The target is a bacterial CN hydrolase domain-containing protein.

Target sequence: MARYKKGFCNLSGDREKPHIVVLPELTVSNCYIKHLKELSKVINSVVIAGLDFQVNAGNKVSNKAVVVIPNNWTNTQRSTRTSCIYFGKTHFSNEELELFKKLNTHYKPKDKYSHLPDHVNYIIDAGPFGNIGVAICSDFFDIERFVIYKGKIHHMIVISNNMDTNSYYFLAEAIARLVFCNVVICNTGYYGDSIAFSPYREPFKRIIYRHQGQQLFSSQVVSLPVVSLDEAQRNPTSPPSDNGKSIFKSAPPGYIRHI

Starting nanobody, numbered sequentially along the chain: EVQLVESGGGLVQPGRSLTLSCAASGFTVSEYLMTWYRQAPGKQRELVAFIFNGMTNYADSVKGRFTISRDNAKNSIYLQMNSLRPEDTALYYCAANTGREFGEGEIRTYWGQGTQVTVSS

Here is the predicted structure of the unmutated complex.
């Protein structure tokens, strides 16, 4: 069963160490990645963190996240080193594009800022904890991303800085059904509405976590189904059951597990 | 409601320093494009500095002398102005660009009232 924790401030109060810790979009300055590596080793957890904008050659702006993986995070031995994987935003929001246009009115063409998209769709292999698809904010509305991930992931992890929280809530339910995966949205505490959602058959189980309080920063450890969801994905006509009832909603029509 | 309140202007001698403050309410300064502008009498308003999600930059005329910064706990941005010159004399404005993601509403610009900086002997 995969677990994760949002943010640093509540690590000492938890009963269990999370397997995966997620921080929102645009949260960590690029110069603090070394501190994320130390955190990851100390708590023996994967850390997924949104980074501040990075200005690259030619004033091309990237919006990235780092995945910090401690070398022994799947076992009980202490980790002594980490590796890093990066993924970037593909589709900048219309608001972001308009803000850059406004800013660029003050610059000569050679000095104007432009976005540097990352066109790669990443799958993070978390071993016994499943396959993880990733999205940054407005990429959660990218229908092609869902087509690519369908049949290939157990968890969709979304990091965001999004004011339109109700749209993400409804989309999380839809994507959990259509991609047949867990959906985790880690949104900035200012706007609230971080969500953990699973495609359980019973409605009261589907919303594992939803933090709706604006300007109320919190962290929560949640547990996601992995083994039973993997079984349901592999056996859509004979899914796992509990007391004669399916644990999950039916896999969507045409669902094929590709792994 | 969105409000921006500048302070810290005044009369100073050339070569001295000032720190301007802009206190924001109704939004979080770390989430949006925050900009200092200035307008001298008879001139157009010009960009002085901006801060936007880890990006900062400056007008060429102030680069190396001015520093924009942000204090998230006070929900404020600052403009540290060093080595002030008479040509820095202007009304300084704080501006914020806010809006809604995914096509709802327009990008809005909110302005403070301005704070006067006068650099003279």
């Amino acid at each position: 069963m995969a677990r994760y924790k949002k943010g640093f401030c509540n690590l000492s109060g938890d009963r269990e160490k999370p397997h995966i810790v997620v921080l929102p979009e645009l949260t960590v300055s690029n110069c603090y990645i070394k501190h994320l590596k130390e955190l990851s080793k100390v708590i023996n957890s994967v850390v997924i963190a949104g980074l501040d904008f990075q200005v690259n050659a030619g004033n091309k702006v990237s919006n990235k996240a780092v995945v910090v993986i401690p070398n022994n995070w799947t076992n009980t031995q202490r980790s002594t080193r980490t590796s890093c994987i990066y993924f970037g935003k593909t589709h900048f929001s219309n608001e972001e594009l308009e803000l850059f246009k406004k800013l660029n009115t003050h610059y000569k063409p050679k000095d104007k800022y432009s976005h540097l998209p990352d066109h790669v769709n990443y799958i993070i292999d978390a071993g016994p904890f499943g396959n993880i698809g990733v999205a940054i904010c407005s990429d959660f509305f990218d229908i092609e991303r869902f087509v690519i991930y369908k049949g290939k992931i157990h968890h969709m992890i979304v990091i965001s800085n999004n004011m339109d929280t109700n749209s993400y809530y409804f989309l999380a339910e839809a994507i959990a059904r259509l991609v047949f995966c867990n959906v985790v949205i880690c949104n900035t505490g200012y706007y609230g509405d971080s969500i953990a959602f699973s495609p359980y058959r019973e409605p009261f189980k589907r919303i594992i976590y939803r933090h709706q309080g604006q300007q109320l920063f919190s962290s929560q450890v949640v547990s996601l189904p992995v083994v039973s969801l993997d079984e349901a994905q592999r056996n859509p006509t004979s899914p796992p059951s509990d007391n004669g009832k399916s644990i999950f909603k039916s896999a969507p029509p045409g669902y094929i597990r590709h792994i | 409601e969105v409000q921006l309140v500048e302070s810290g202007g005044g009369l100073v001698q050339p070569g001295r320093s000032l720190t301007l403050s802009c206190a924001a309410s109704g939004f979080t300064v770390s989430e949006y494009l925050m900009t200092w502008y200035r307008q001298a009498p008879g001139k157009q308003r010009e960009l002085v500095a901006f801060i936007f999600n880890g990006m900062t930059n400056y007008a060429d005329s102030v680069k190396g002398r001015f520093t924009i910064s942000r204090d998230n706990a006070k929900n404020s941005i600052y403009l540290q102005m060093n080595s002030l010159r008479p040509e820095d004399t202007a009304l300084y404005y704080c501006a914020a660009n806010t809006g809604r993601e995914f096509g709802e509403g327009e990008i809005r610009t909110y302005w403070g009232q301005g704070t006067q900086v006068t650099v003279s002997s």

All structures and outcomes here are computed rather than measured, and real binding may differ.

The first design carries E31N, and predicted affinity goes up. In the binder's CDR1 loop, E31 hydrogen bonds to target N161. Asparagine keeps that bond and also rests against N161, so a shorter, neutral amide may suit this polar loop better than a carboxylate. This becomes the working design.

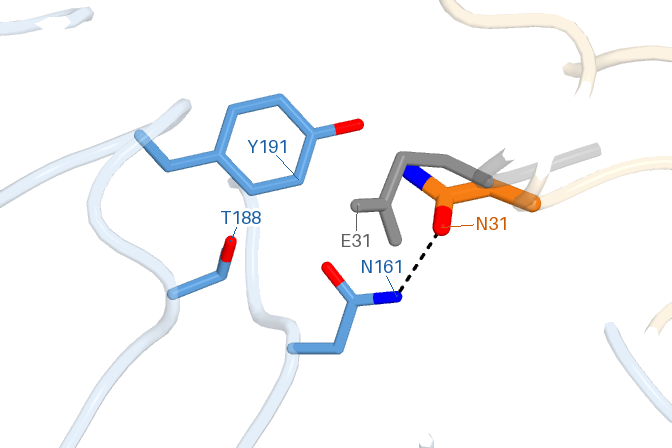
E31N beside target N161, T188 and Y191, with the old side chain in gray, the new one in orange and target residues in blue. The close-ups each come from a single predicted structure, whose polar contacts are dashed; the description keeps to bonds found in a majority of the models.

For F52M+M55F, the computed result is much weaker binding. Both CDR2 positions face a hydrophobic patch. Methionine at 52 still meets target L99 and F100 but loses target F53, while phenylalanine at 55 keeps the same target neighbors, F53, V55, V61 and Y113. The cost could come from removing one ring or from fitting another where a flexible chain lay. Neither mutation is kept.

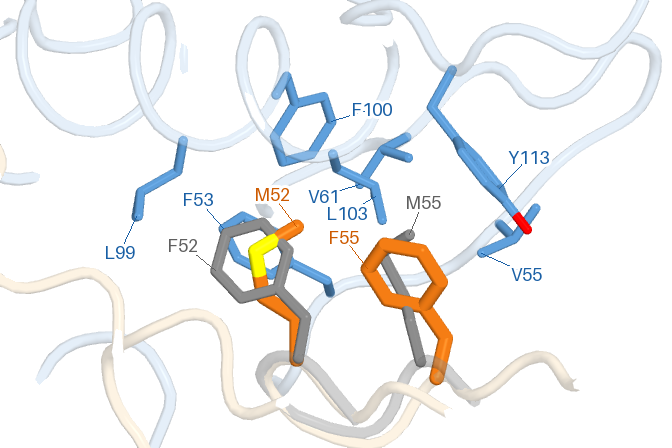
F52M+M55F among target F53, V55, V61, L99, F100 and Y113.

Taken as a pair, N57L+F102L appears to strongly disfavor binding in the prediction. Binder N57, in CDR2, hydrogen bonds to target Y113, whereas F102, in CDR3, only grazes target M163. A leucine side chain cannot make that bond, which makes N57L the likelier cause, but the variant cannot be placed reliably on the target. The working design stands.

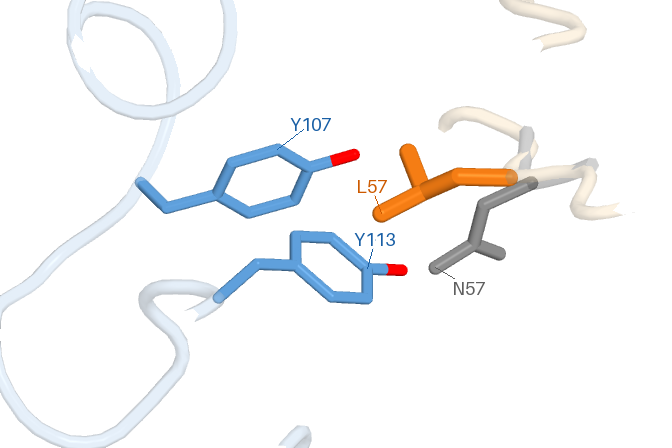
N57L near target Y107 and Y113, with the variant laid onto the earlier design's pose.

With N97Y+G103D, predicted affinity rises. Both mutations lie in CDR3. Tyrosine at 97 lies against target K102, as asparagine does, and position 103 has no lasting contact before or after. A ring could cover more of the lysine's hydrocarbon stem, but the contacts do not show which mutation helps. Both join E31N in the working design.

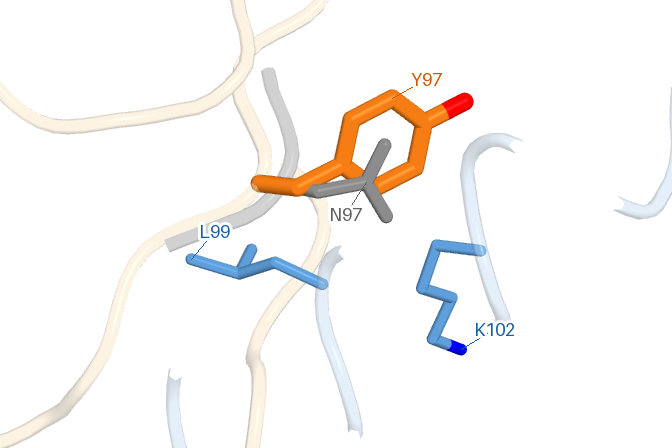
N97Y beside target L99 and K102.

The calculation for L33I+M55G gives far weaker binding. Binder L33, in CDR1, leans on target L103 in a helix, and binder M55 spans target F53, V55, V61 and Y113. Glycine removes that spanning side chain, while isoleucine moves a branch closer to the backbone. Either could spoil the hydrophobic fit, though no dependable pose emerges to show how. The pair is dropped.

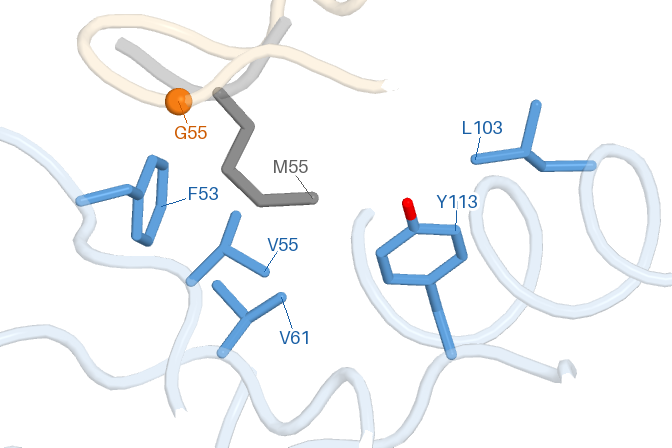
M55G with target F53, V55, V61, L103 and Y113.

Together, Y32E+F50K appears to disfavor modelled binding. In CDR1, Y32 gives up a hydrogen bond to target Y191, and its replacement sits near the like charge of target E95. In CDR2, F50 contacts target L103, Y107 and Y113; lysine retains L103 and bonds to the backbone of target K102, but leaves both tyrosines. Elsewhere, binder Y37 loses target H106 and binder N31 loses its packing against target N161. New hydrogen bonds from binder T28 to target N161 and Y191 seem not to compensate, and the working design is unchanged.

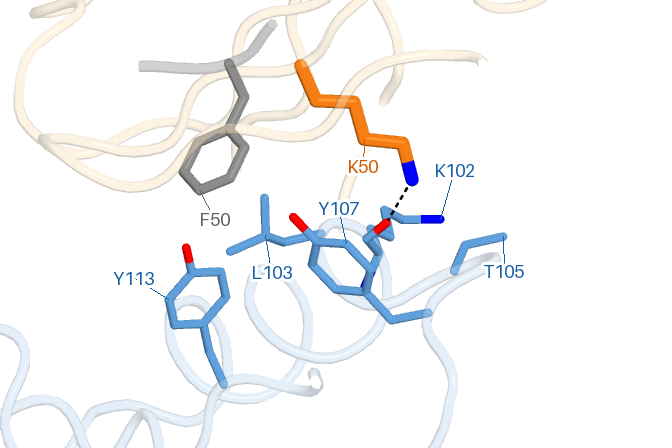
F50K among target K102, L103, T105, Y107 and Y113.

The next design is L33K+Y97R, and predicted affinity falls sharply. Lysine puts a charge where binder L33 meets the nonpolar target L103, and arginine replaces the ring beside the positively charged target K102. Burying a charge and pairing like charges are both plausible penalties, although the variant's placement is too uncertain to confirm either. It is set aside.

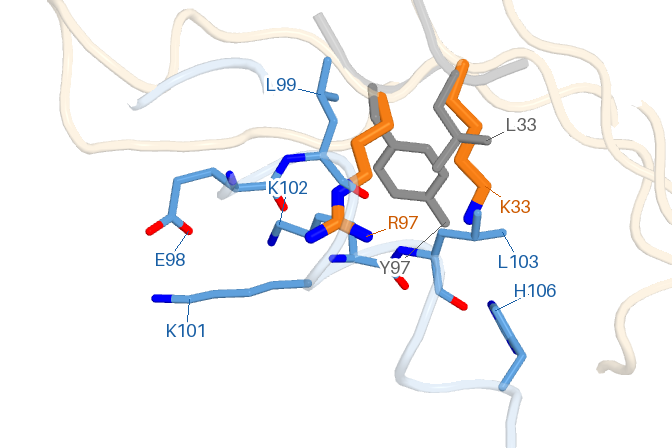
L33K+Y97R laid onto the earlier design's pose, near target E98, L99, K102, L103 and H106.

Computed for N31E, which restores the starting residue, binding is weaker. Glutamate keeps the hydrogen bond and packing with target N161 and adds both with target Y191, so the contacts alone do not explain the loss. One possibility is that drawing a carboxylate partly out of water costs more than these interactions return. The result agrees with the first design, and N31 stays.

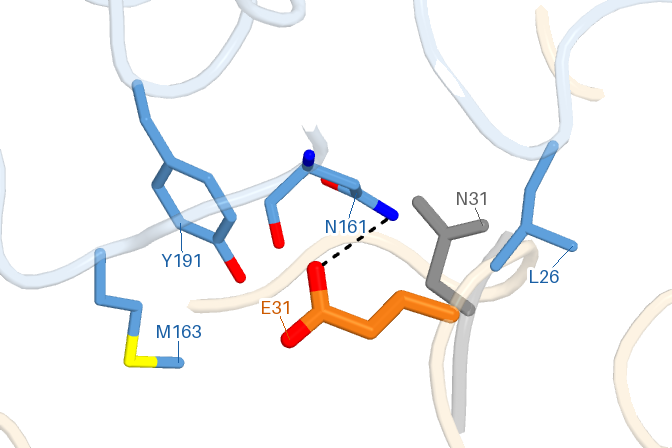
N31E beside target L26, N161, M163 and Y191.

Taken on its own, G54R is predicted to disfavor binding. This CDR2 glycine only brushes target D52, while arginine forms a salt bridge with it and also reaches target S29. The neighboring binder N53 rearranges, however: it gains hydrogen bonds to target D52 and the F53 backbone, but loses target L26 and its original backbone-to-backbone bond with F53. Glycine may permit a loop shape worth more than the salt bridge, and it is retained.

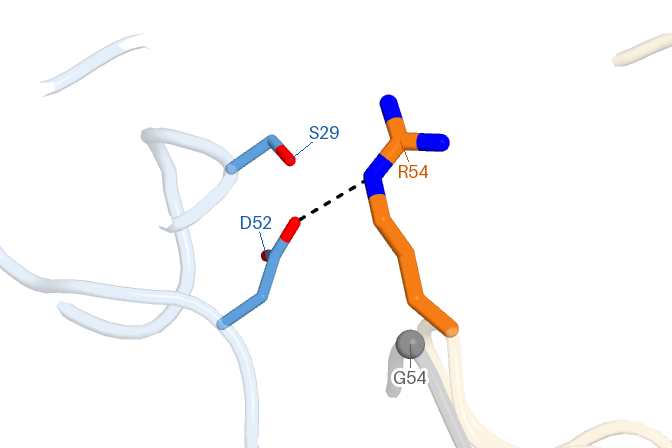
G54R next to target S29 and D52.

With F52M+G99N+G105D, predicted affinity stays about level. Methionine at 52 here keeps all of phenylalanine's target partners, F53, L99 and F100. In CDR3, N99 turns a marginal contact with target E95 into a hydrogen bond, while D105 loses glycine's faint contacts with target N94, E95 and E98. Effects may cancel, but tolerance of F52M here casts suspicion on M55F in the earlier pair. None of these mutations is carried forward.

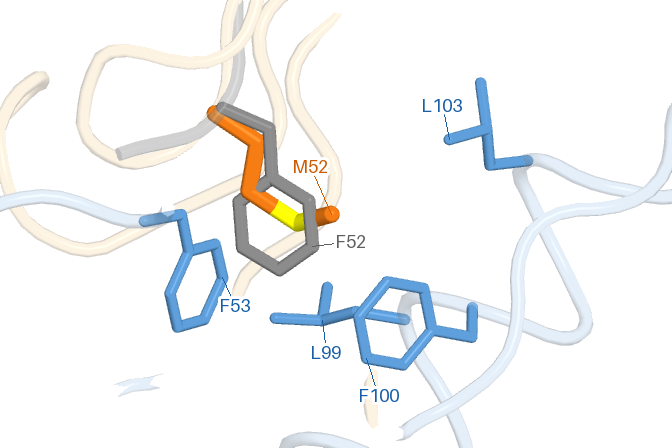
F52M against target F53, L99, F100 and L103.

For G26F+M55F+E101I, the model gives much weaker binding. Binder G26, in CDR1, and E101, in CDR3, only skim target Y190 and M163, respectively, whereas M55 sits well within the hydrophobic patch. The new contacts are unknown because no trustworthy pose is found. Still, a second large loss involving M55F suggests that this site accommodates a flexible chain better than a rigid ring. The working design remains.

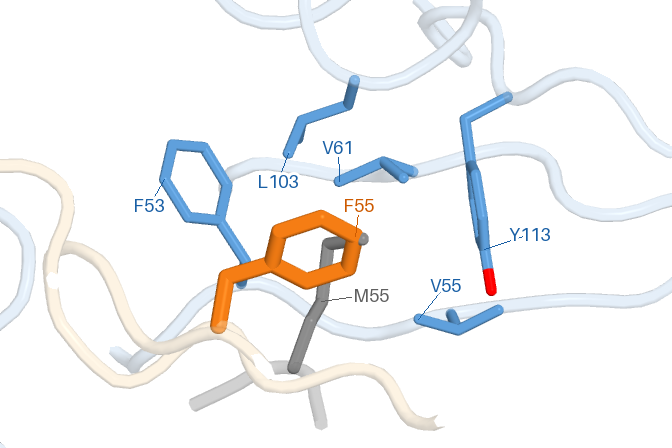
M55F with target F53, V55, V61, L103 and Y113.

As a group, F50Y+N53V+E101Y appears to heavily disfavor predicted binding. Tyrosine adds a hydroxyl where binder F50 fits among target L103, Y107 and Y113. The branched valine might distort the backbone at binder N53, which bonds to the backbone of target F53 and also touches target L26. Position 101 starts with little contact to lose. With the complex unresolved in the model, the causes cannot be separated, and all are discarded.

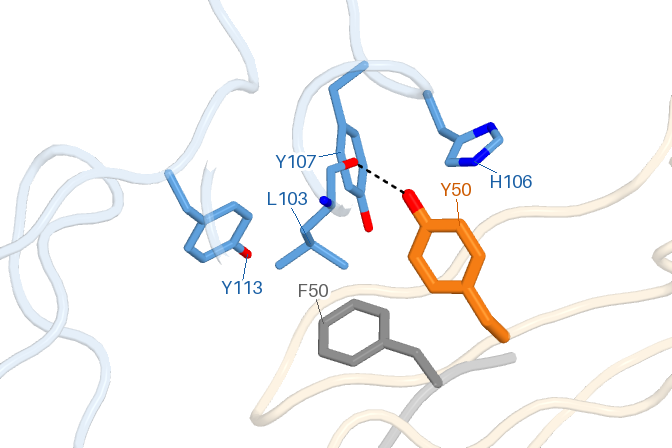
F50Y with target L103, H106, Y107 and Y113.

The design T28N+N31Q+R100L leaves expected affinity roughly flat. Asparagine at 28 keeps threonine's contact with target Y190 and adds Y191. Glutamine at 31 hydrogen bonds to target Y191 and the backbone of N161, while L100 loses arginine's light touch on target M163. Meanwhile, binder Y32 switches its hydrogen bond from target Y191 to E95 and meets target L99. This polar region seems to allow several comparable arrangements, and the mutations are not adopted.

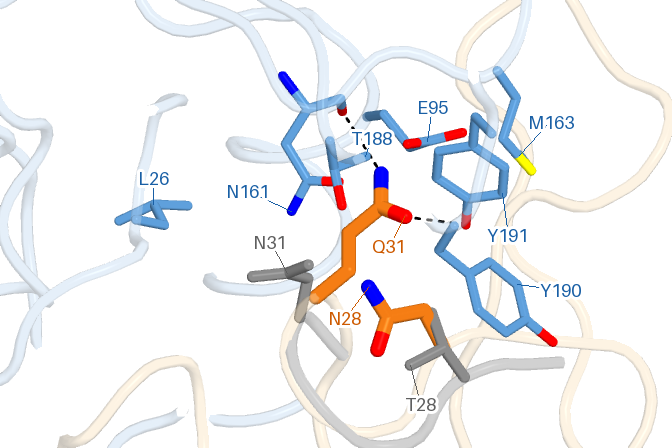
T28N+N31Q near target E95, N161, M163, Y190 and Y191.

Computed binding for G26N+R100T+I107Y is weaker. Positions 26 and 100 lose only glancing contacts with target Y190 and M163. In CDR3, I107 lies along target E98, L99 and K102, but tyrosine meets just E95 and E98. Binder Y97 picks up target E98 and L99, while binder M55 loses target F53. The larger ring may fit this helix less well, though its effect is not isolated. The working design holds.

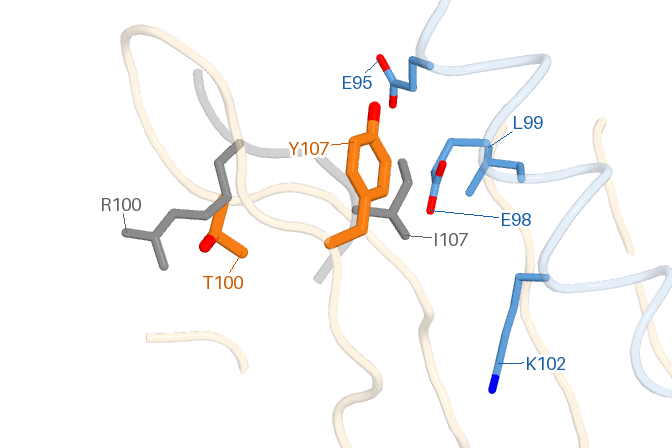
R100T+I107Y near target E95, E98, L99 and K102.

Taken together, F27T+F52W+E104D appears to favor binding in the model. Tryptophan at 52 keeps target F53, L99 and F100 and extends to target E96. T27 gives up a faint contact with target Y190, and position 104 has no steady partner in either form. Binder R100 now rests on target M163, although binder N31 loses its packing with target N161 and binder Y32 its bond to target Y191. The broader ring is a plausible source of the gain, but it is never tested alone. All three mutations enter the working design.

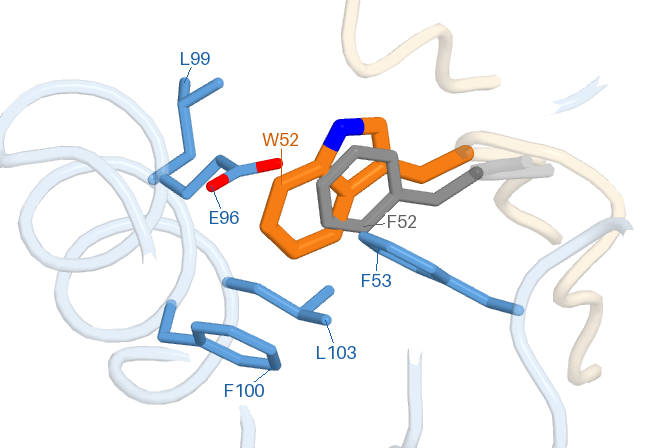
F52W against target F53, E96, L99, F100 and L103.

With Y97N+G105P, predicted affinity is about unchanged. Asparagine at 97 still contacts target K102. Proline at 105 meets target N94 and E98, where glycine has no stable contact, and binder F102 gains target F141 and D164 as binder R100 leaves target M163. Either these gains offset the loss of the ring, or tyrosine at 97 contributes little. The pair is not kept.

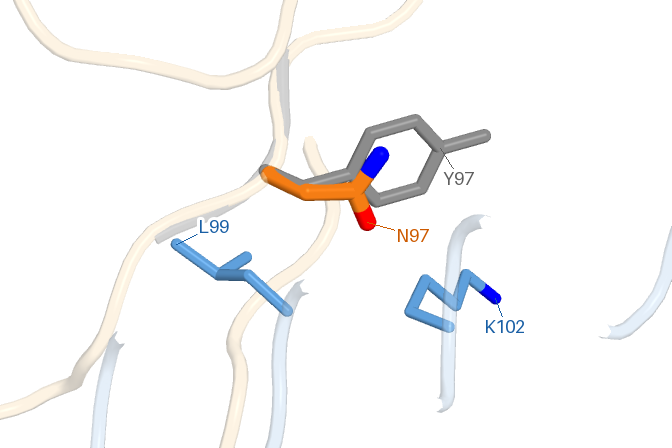
Y97N beside target L99 and K102.

The best design overall carries F27T+E31N+F52W+N97Y+G103D+E104D and is predicted to bind far better than the start, with a confidently modelled interface.

Final sequence: EVQLVESGGGLVQPGRSLTLSCAASGTTVSNYLMTWYRQAPGKQRELVAFIWNGMTNYADSVKGRFTISRDNAKNSIYLQMNSLRPEDTALYYCAAYTGREFDDGEIRTYWGQGTQVTVSS

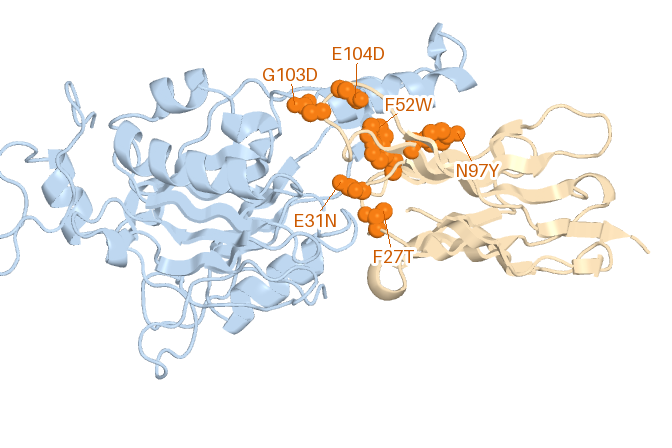
The whole final complex, with the target in pale blue, the binder in pale orange and side chains that differ from the start as orange spheres.

The predictions favor a hydrophobic core built around the binder's CDR2. It has a large aromatic at 52 against target F53, E96, L99 and F100, a flexible methionine at 55 across target F53, V55, V61 and Y113, and phenylalanine at 50 against target L103, Y107 and Y113, with binder L33 also covering L103. Glycine at 54 appears to support the backbone pairing of binder N53 with target F53. Around this core, binder N57 hydrogen bonds to target Y113, and framework residues Y37 and L47 hold target H106.

On the polar side, the predictions favor a neutral amide at binder position 31, near target N161 and Y191, and accept a small polar residue at 28 against target Y190. In the final CDR3, I107 lies on target E98 and L99, R100 forms a salt bridge with target E95, and Y97 meets target K102, though both R100 and Y97 can be replaced in some combinations.

The models disfavor glutamate at 31 and arginine at 54, even though each adds contacts. On the less direct evidence of combined mutations, they also argue against charges at 32, 33 and 50, arginine at 97, glycine or phenylalanine at 55, aliphatic replacements at 53 and 57, and tyrosine at 50 or 107.